User: The target is a DNA mimic protein DMP19 C-terminal domain-containing protein from Gammaproteobacteria, or possibly one domain of it: MAQEYPASYDAVSEKYEAVGFSNLSEKEQAIYTIWWLEAEVNNGGFHQYFWNSSGDHAAFALKSLNNIGATKTASLLQQAIDVAFNGKLPESRLERQNHLKIDEVSKMDKLGDLDSEFYEYSENFYEMLDAYVAK

The starting antibody Fv, with heavy (H:) and light (L:) chains each numbered sequentially, is: VH: QVQLQESGPGLVKPSQTLSLTCSFSGFSLSTAGVDVGWIRQPSGKGLEWLAHIIYNNGKRYNPSLKSRLTISKDTSKNQVSLKITSVTAADTAVYFCARYDGDFRKIDSWGQGTLVTVSS VL: DIQMTQSTSSLSASVGDRVTITCRASQSIHGFLNWYQQKPGKAVKLLIYWASDLQSGVPSRFSGSGSGTDYTLTISSLQQEDFATYFCQQTLRFPYTFGQGTKLEIK

The predicted pose of the binder on its target:
């Protein structure tokens, strides 16, 4: 079943452009980081998510998924971090990109398996996010 | 020079399996951010994305046909294949293979297309 | 699925005209919108990606604009070779759906 985007993402995205990530509220950060996690994994898998600037917020996305109760999705993201980075999320995008060279076929296959699990959308995390934000 | 070429049976009888092969050159399936997929166009109608293989072997299928589709790759032959089971007249179309650039979210190269007709 | 609508299926114009072709998404697609050109006997050609970015090798008379649900392709001065069918496509969510196409014909 396809998930609908939170209606509030458009407003958060505009605010992000004006004031930057650190000046968003915790709930706004959850909206922003979960939206980009989903958008990037949907398009090009966890590899794309970590390769692009969206991966700068992977730790926040993981924390937010747990906070909203999306534990299956949080587990997939944690497993992806474990596969890609041996459990230590690099501090910089350049370091992430260095770990993500595609000549490591076993790593890429494992990330592809996690992508396939994500694509089942077995957990409606946007509905959980909306409930969290409403509190 | 990036080139993609579709190969298919031309004519398939109803209820059979349609098999398509995309042979490509000028890039590798092991290139980050580069996917190969299948799009079809029934005569006089719009384009429909069917399936693609993500560069890390992840697979996506259009939900409307998901149970009938199987996509696979052979990296050593620079080929991507699609099977569509239980075909009907509704599967008559021109079938394109395409290179999708996930970084820029665009199809930057298309094959010329191959016509497949489903007819008894 | 995100539905893409090109409400005009056919458009007549003369060489030199300014032409606009519209595309509407069933929900906000945040600028993840491409334009393609299809001519009989030729490979489909990408013109515009990310709503407004011109693909390398595409003439500058082509431009794209829009946001949210409403997008346009503009040809500023129509040339003989521009008579073709034009498709929009969203790339926010798989399946990456296309509009039905707008055929641009010589008046």
């Amino acid at each position: 079943m396809a998930q609908e985007y939170p209606a509030s993402y458009d407003a958060v995205s505009e605010k992000y452009e004006a004031v930057g990530f650190s000046n968003l509220s915790e709930k706004e950060q959850a909206i922003y980081t979960i939206w980009w996690l989903e958008a990037e994994v949907n398009n090009g898998g966890f590899h794309q998510y970590f390769w692009n600037s969206s991966g700068d917020h992977a730790a926040f996305a993981l924390k937010s998924l747990n906070n909203i109760g999306a534990t299956k999705t949080a587990s997939l993201l944690q497993q992806a971090i474990d596969v890609a980075f041996n459990g230590k999320l690099p501090e910089s995008r350049l370091e992430r990109q260095n770990h993500l060279k595609i000549d490591e076929v076993s790593k890429m296959d494992k990330l592809g398996d996690l992508d396939s699990e994500f694509y089942e959308y077995s957990e409606n995390f946007y509905e959980m996010l909306d409930a969290y934000v409403a509190k | 020079q990036v080139q993609l070429q579709e190969s298919g049976p031309g004519l398939v009888k109803p209820s059979q399996t349609l098999s398509l092969t995309c042979s490509f050159s000028g890039f590798s399936l092991s290139t980050a951010g580069v996917d190969v997929g299948w799009i079809r166009q029934p005569s006089g109608k719009g384009l429909e994305w069917l399936a693609h293989i993500i560069y890390n072997n992840g697979k996506r299928y259009n939900p409307s046909l998901k149970s009938r589709l199987t996509i696979s790759k052979d990296t050593s032959k620079n080929q991507v294949s699609l099977k569509i089971t239980s075909v009907t007249a509704a599967d008559t179309a021109v079938y394109f293979c395409a290179r999708y650039d996930g970084d820029f979210r665009k199809i930057d190269s298309w094959g010329q297309g191959t016509l497949v007709t489903v007819s008894s | 699925d995100i539905q893409m609508t090109q409400s005009t299926s056919s458009l007549s114009a003369s060489v030199g005209d300014r032409v606009t072709i519209t595309c509407r998404a069933s929900q906000s697609i945040h600028g993840f919108l491409n334009w393609y050109q299809q001519k009989p006997g030729k490979a489909v050609k990408l013109l515009i990606y990310w709503a407004s970015d011109l693909q390398s090798g595409v003439p500058s008379r082509f431009s794209g604009s829009g946001s949210g649900t409403d997008y346009t392709l503009t040809i500023s001065s129509l040339q003989q070779e521009d008579f073709a069918t034009y498709f929009c496509q969203q790339t926010l969510r798989f399946p990456y759906t296309f509009g039905q196409g707008t055929k641009l014909e010589i008046k």

Reply: Every structure and effect on binding here is a computed prediction rather than a measurement.

User: What happens with H:I54L and H:D103G together?

Reply: H:I54 rests against target Y119, while H:D103 only grazes target Q48 and N52. Predicted binding is reduced, so the start remains the running best. The leucine sits against target G44 instead, and a backbone hydrogen bond to target N43 passes from H:G102 to L:T91. Altered packing or a more flexible CDR-H3 could be responsible.

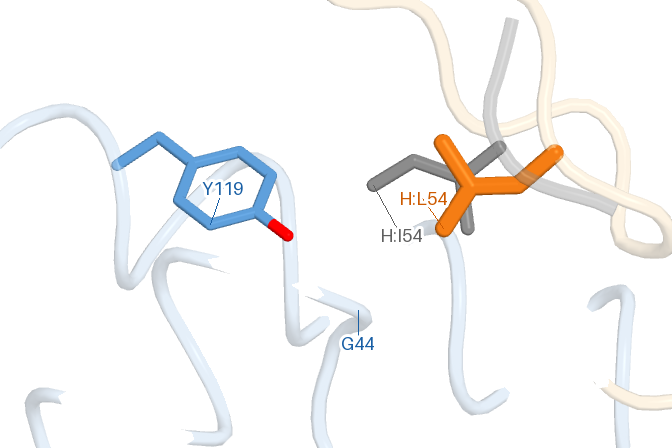
H:I54L near target G44 and Y119, with the old side chain gray, the new one orange and target residues blue. Dashes in these pictures mark polar contacts in a single prediction; the text follows the consensus of the predictions, so the two can differ.

User: How about H:R105L with L:R93K?

Reply: H:R105 forms a salt bridge with target E40, hydrogen-bonds to the A39 backbone and touches N43. L:R93 lies against target Y5 and forms a salt bridge with E38. This mutant is a much poorer predicted binder. It has no reliable pose, and the two substitutions' effects cannot be separated.

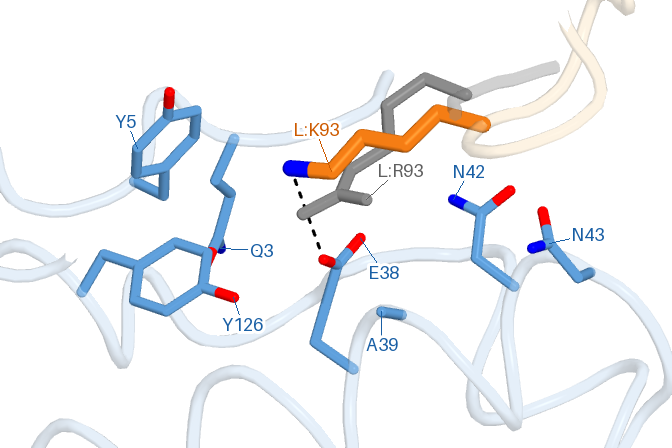
L:R93K with target residues including Y5, E38 and N42.

User: And H:R60G alone?

Reply: In CDR-H2, H:R60 hydrogen-bonds to the backbone of target N42 and leans on Y119. The substitution is predicted to be severely damaging. The antibody's placement becomes uncertain, plausibly because glycine has no side chain to supply either contact.

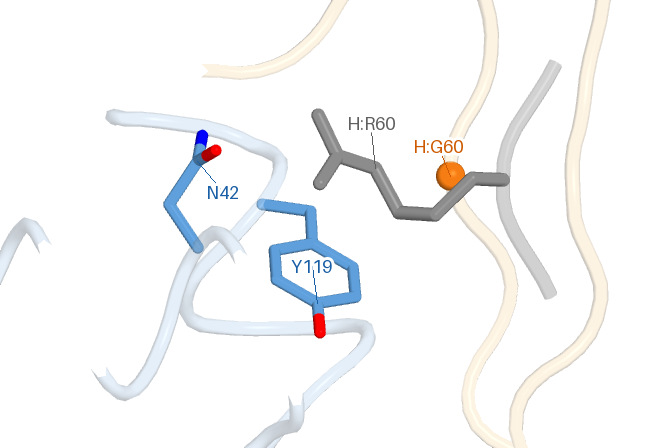
H:R60G beside target N42 and Y119.

User: What does L:F94Y do?

Reply: L:F94, in CDR-L3, hydrogen-bonds to target N42 through its backbone. Tyrosine makes a poorer predicted binder. It keeps that bond and adds packing against target N42 and Y119, so the contacts do not explain the loss.

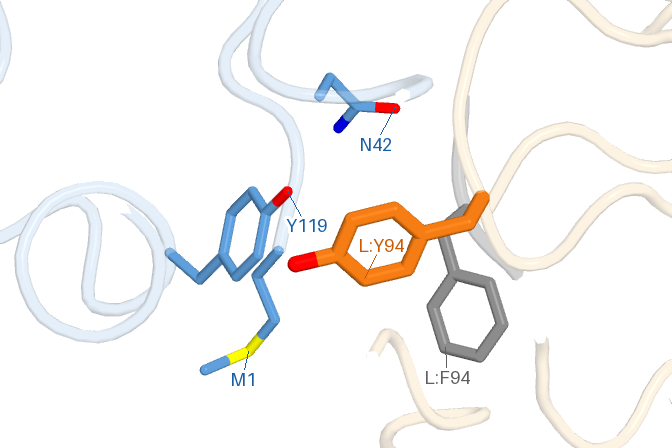
L:F94Y with target M1, N42 and Y119.

User: What about H:G58S?

Reply: H:G58 in CDR-H2 just brushes target G112 and S116. Predicted binding is improved, and this mutant becomes the running best. Serine hydrogen-bonds to target D115, and L:R93 gains a bond to the target Q3 backbone, though H:G102 loses its bond to target N43. A small hydroxyl donor probably suits the D115 carboxylate, which H:N56 already engages.

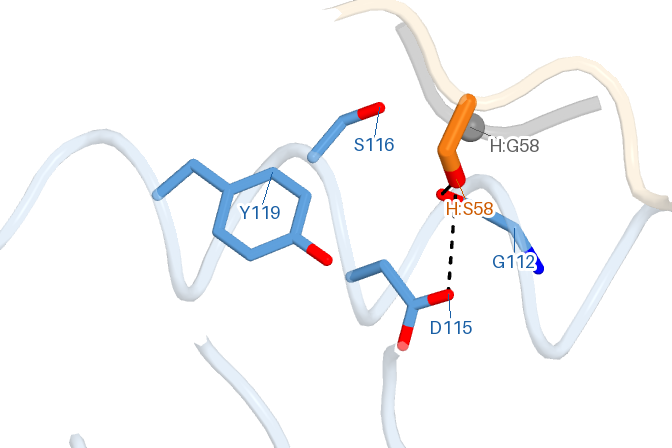
H:G58S among target G112, D115, S116 and Y119.

User: On that background, how do L:R93W and L:F94M fare?

Reply: L:R93 contacts target Q3 and Y5 and pairs with E38, while the L:F94 backbone bonds to target N42. Predicted binding is greatly reduced. No dependable pose emerges. Losing the salt bridge may matter, but methionine could also contribute.

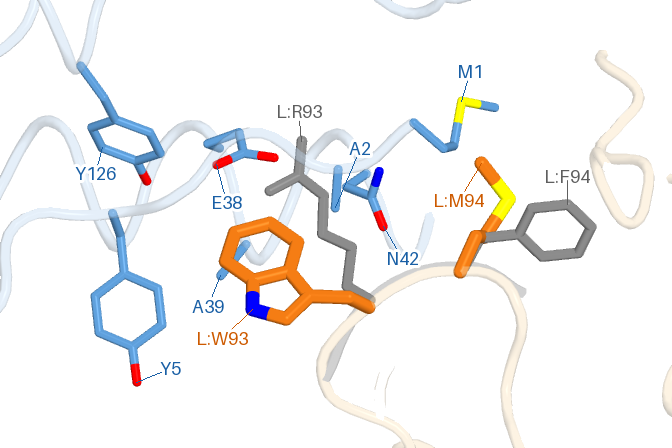
L:R93W and L:F94M with target residues including Y5, E38 and N42.

User: And H:D103I with L:R93Y?

Reply: H:D103 skims target Q48, W51 and N52, and L:R93 engages target Q3, Y5 and E38. The pair is predicted to be highly damaging. The new contacts cannot be trusted, although tyrosine cannot replace arginine's charge, and isoleucine may disturb CDR-H3.

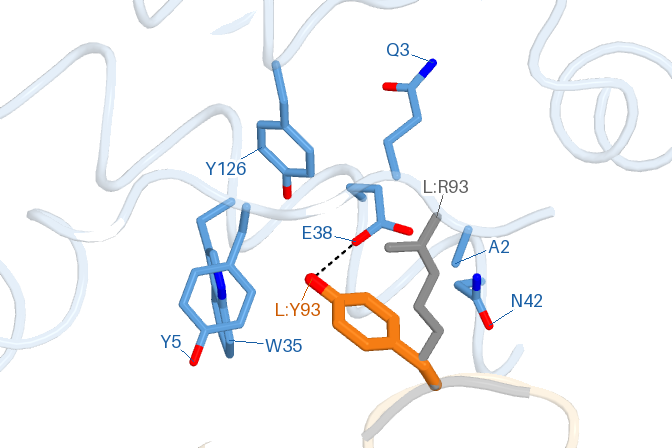
L:R93Y with target residues including Q3, Y5 and E38.

User: What of H:R60M with L:L92G?

Reply: H:R60 spans target N42 and Y119, and L:L92 nestles against target Y5 and W35. The result is a far poorer predicted binder, with no well-defined pose. Methionine lacks arginine's hydrogen-bond donors and glycine removes a hydrophobic side chain, so either could be costly.

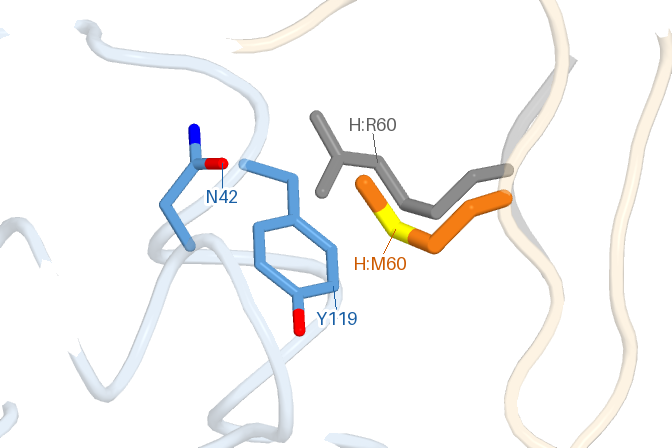
H:R60M laid onto the earlier design's pose, beside target N42 and Y119.

User: What does L:R93N do by itself?

Reply: The arginine bonds to the target Q3 backbone, touches Y5 and pairs with E38. Predicted binding is reduced. Asparagine makes only a hydrogen bond to target Y5, suggesting that arginine's reach and positive charge are useful here.

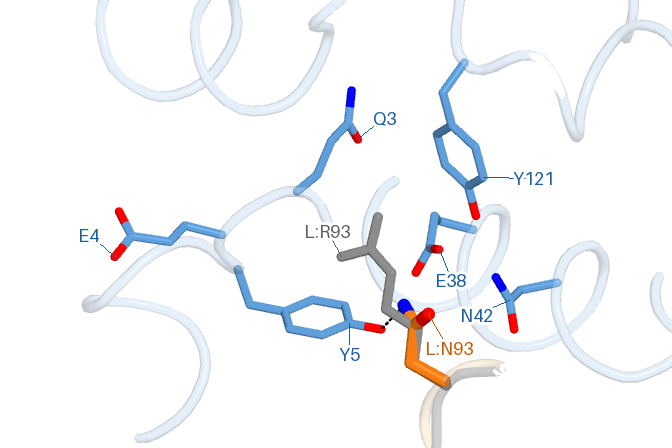
L:R93N with target residues including Q3, Y5 and E38.

User: How about H:R60W with L:S28Q?

Reply: H:R60 contacts target N42 and Y119, whereas L:S28 in CDR-L1 hardly reaches target D10. Predicted binding is sharply reduced, and the pose is unreliable. Given the glycine result, I suspect the missing arginine, though this mutant does not isolate it.

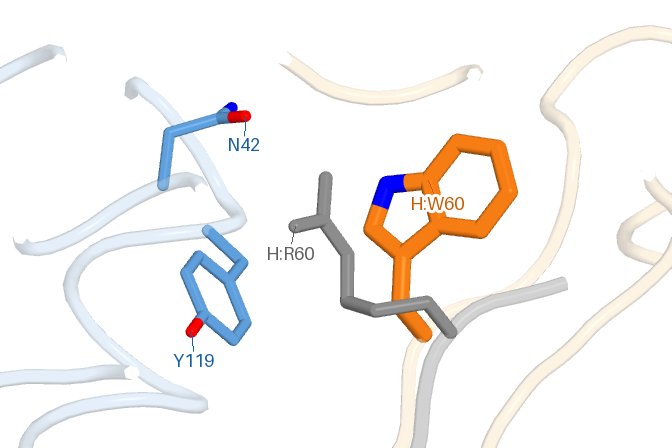
H:R60W beside target N42 and Y119.

User: And H:S58F?

Reply: H:S58 hydrogen-bonds to target D115. Phenylalanine is predicted to be damaging, so serine stays. The ring makes only glancing contact with target D115 and Y119, and the pose shifts. H:N56 loses its bond to target D115, while H:Y55 and L:H30 lose packing against target M108 and Y9, respectively. A bulky nonpolar group seems to fit this polar spot poorly.

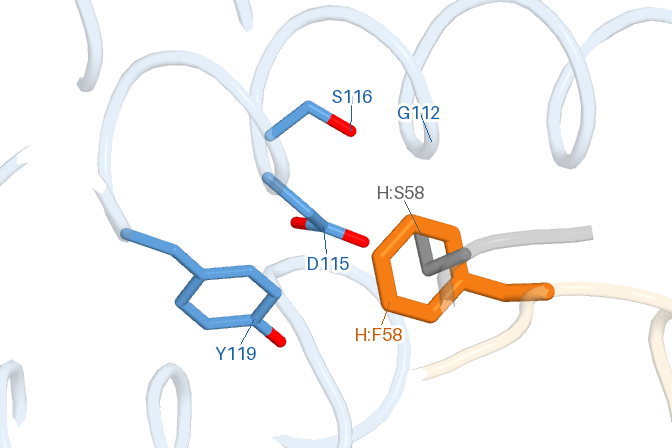
H:S58F among target G112, D115, S116 and Y119.

User: What happens with H:N57L and L:R93Q?

Reply: H:N57 in CDR-H2 scarcely meets target D109, and L:R93 engages target Q3, Y5 and E38. This is a poorer predicted binder. Leucine remains peripheral, and glutamine only brushes target Q3 and N42, although H:G102 regains its bond to target N43. The lost salt bridge is a likely cause, consistent with L:R93N.

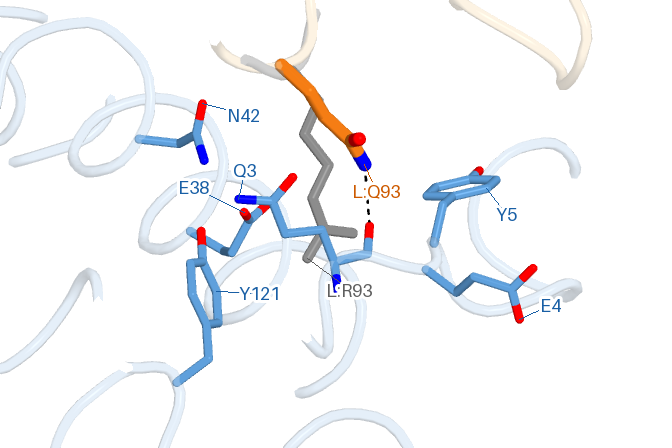
L:R93Q with target residues including Q3, E38 and N42.

User: How do H:D103E and H:R105W fare?

Reply: In CDR-H3, H:D103 lightly touches target Q48, W51 and N52. H:R105 pairs with target E40 and contacts A39 and N43. Together the substitutions are predicted to be advantageous, and both join the running best. Glutamate hydrogen-bonds to target W51 and forms a salt bridge with the target's own R93, while tryptophan covers target A39, E40 and N43. H:A32 now meets target W51, and the H:G102 and L:T91 backbones bond to target N52 and N43, respectively. Longer reach and broader packing may outweigh the lost E40 salt bridge, but neither substitution can be credited alone.

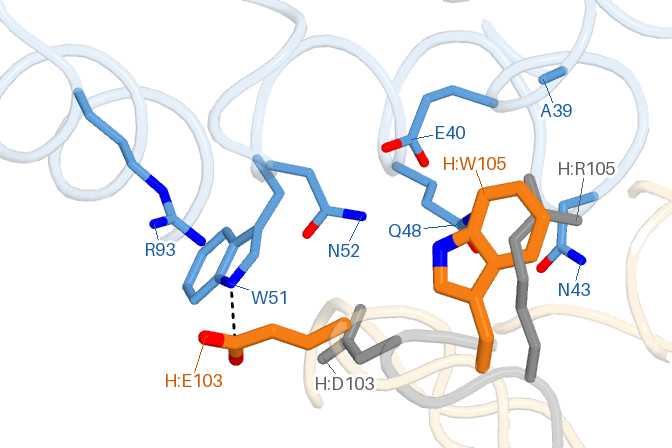
H:R105W and H:D103E with target residues including A39, E40, N43, W51 and R93.

User: From there, what does H:Y100R do?

Reply: H:Y100 in CDR-H3 lies against target N43 and hydrogen-bonds to it. Predicted binding is essentially unchanged, and tyrosine is kept. Arginine preserves both interactions and adds a bond to that residue's backbone, while H:I54 loses packing against target G44. Either side chain apparently serves here.

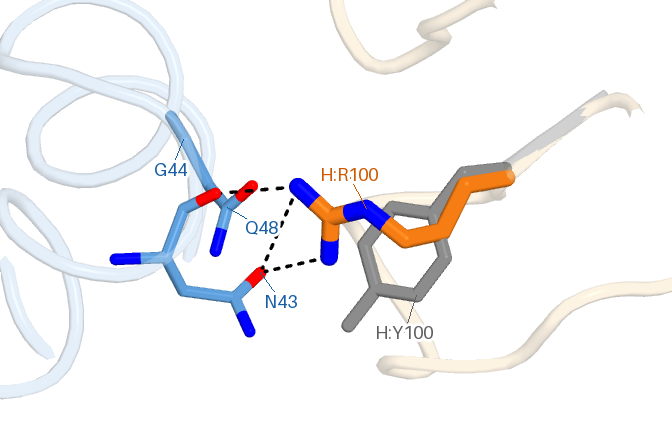
H:Y100R near target N43, G44 and Q48.

User: And H:Y55S?

Reply: H:Y55 in CDR-H2 hydrogen-bonds to target H47 and rests against both H47 and M108. Serine is predicted to be tolerated, without displacing the running best. It hardly reaches either residue, but H:N56 now packs against target H47, which may compensate.

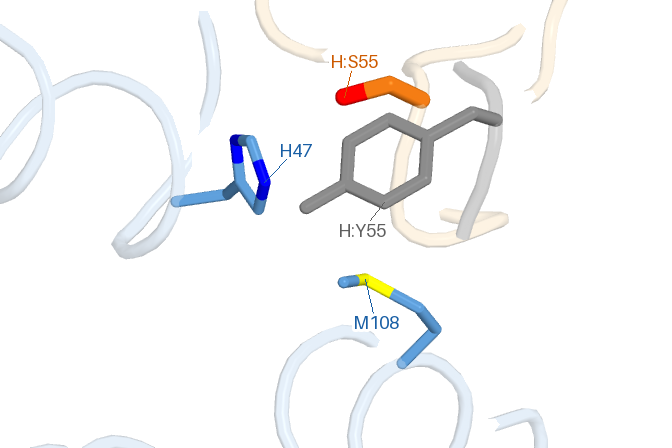
H:Y55S beside target H47 and M108.

User: What about H:G102F?

Reply: H:G102 in CDR-H3 makes backbone hydrogen bonds to target Q48 and N52. This mutant is a better predicted binder and becomes the running best. Phenylalanine keeps the N52 bond and settles against target H47, Q48 and W51, while H:H52 gains a bond to the target N43 backbone. H:E103 loses its salt bridge, and H:A32 and L:R93 lose packing against target W51 and Y5, respectively. The ring probably more than compensates by filling space that glycine leaves empty.

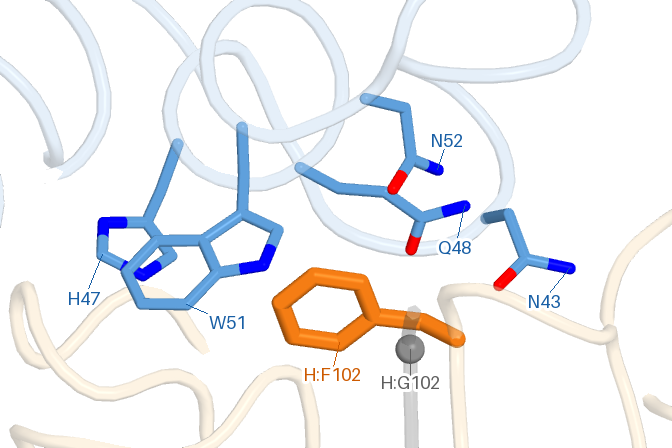
H:G102F among target N43, H47, Q48, W51 and N52.

User: Which design is best overall?

Reply: The design carrying H:G58S, H:G102F, H:D103E and H:R105W is a far better predicted binder than the start, with a confidently modelled interface: VH: QVQLQESGPGLVKPSQTLSLTCSFSGFSLSTAGVDVGWIRQPSGKGLEWLAHIIYNNSKRYNPSLKSRLTISKDTSKNQVSLKITSVTAADTAVYFCARYDFEFWKIDSWGQGTLVTVSS VL: DIQMTQSTSSLSASVGDRVTITCRASQSIHGFLNWYQQKPGKAVKLLIYWASDLQSGVPSRFSGSGSGTDYTLTISSLQQEDFATYFCQQTLRFPYTFGQGTKLEIK

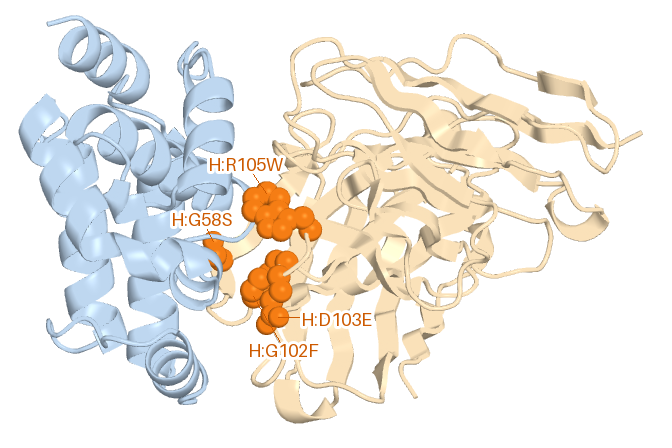
The final complex, with the target pale blue, the binder pale orange and side chains that differ from the start as orange spheres.

User: What does this target want from a binder?

Reply: The predictions favor hydrogen bonds around target N42 and N43, supplied by H:H52, H:R60, H:Y100, L:Y96 and the backbones of L:T91 and L:F94. They also favor arginine at L:93 for target E38 and a small donor at H:58, alongside H:N56, for target D115.

In CDR-H3, they prefer phenylalanine at H:102 against target H47, Q48 and W51, plus the combination of glutamate at H:103 reaching target W51 and tryptophan at H:105 covering target W36, A39, E40 and N43. L:H30, L:F32 and L:L92 cover the aromatic patch around target W35, though no mutant isolates their contributions. There is some latitude for serine at H:55 and arginine at H:100.

The predictions argue against replacing H:R60 or L:R93, placing a bulky ring at H:58, or adding a hydroxyl to L:F94.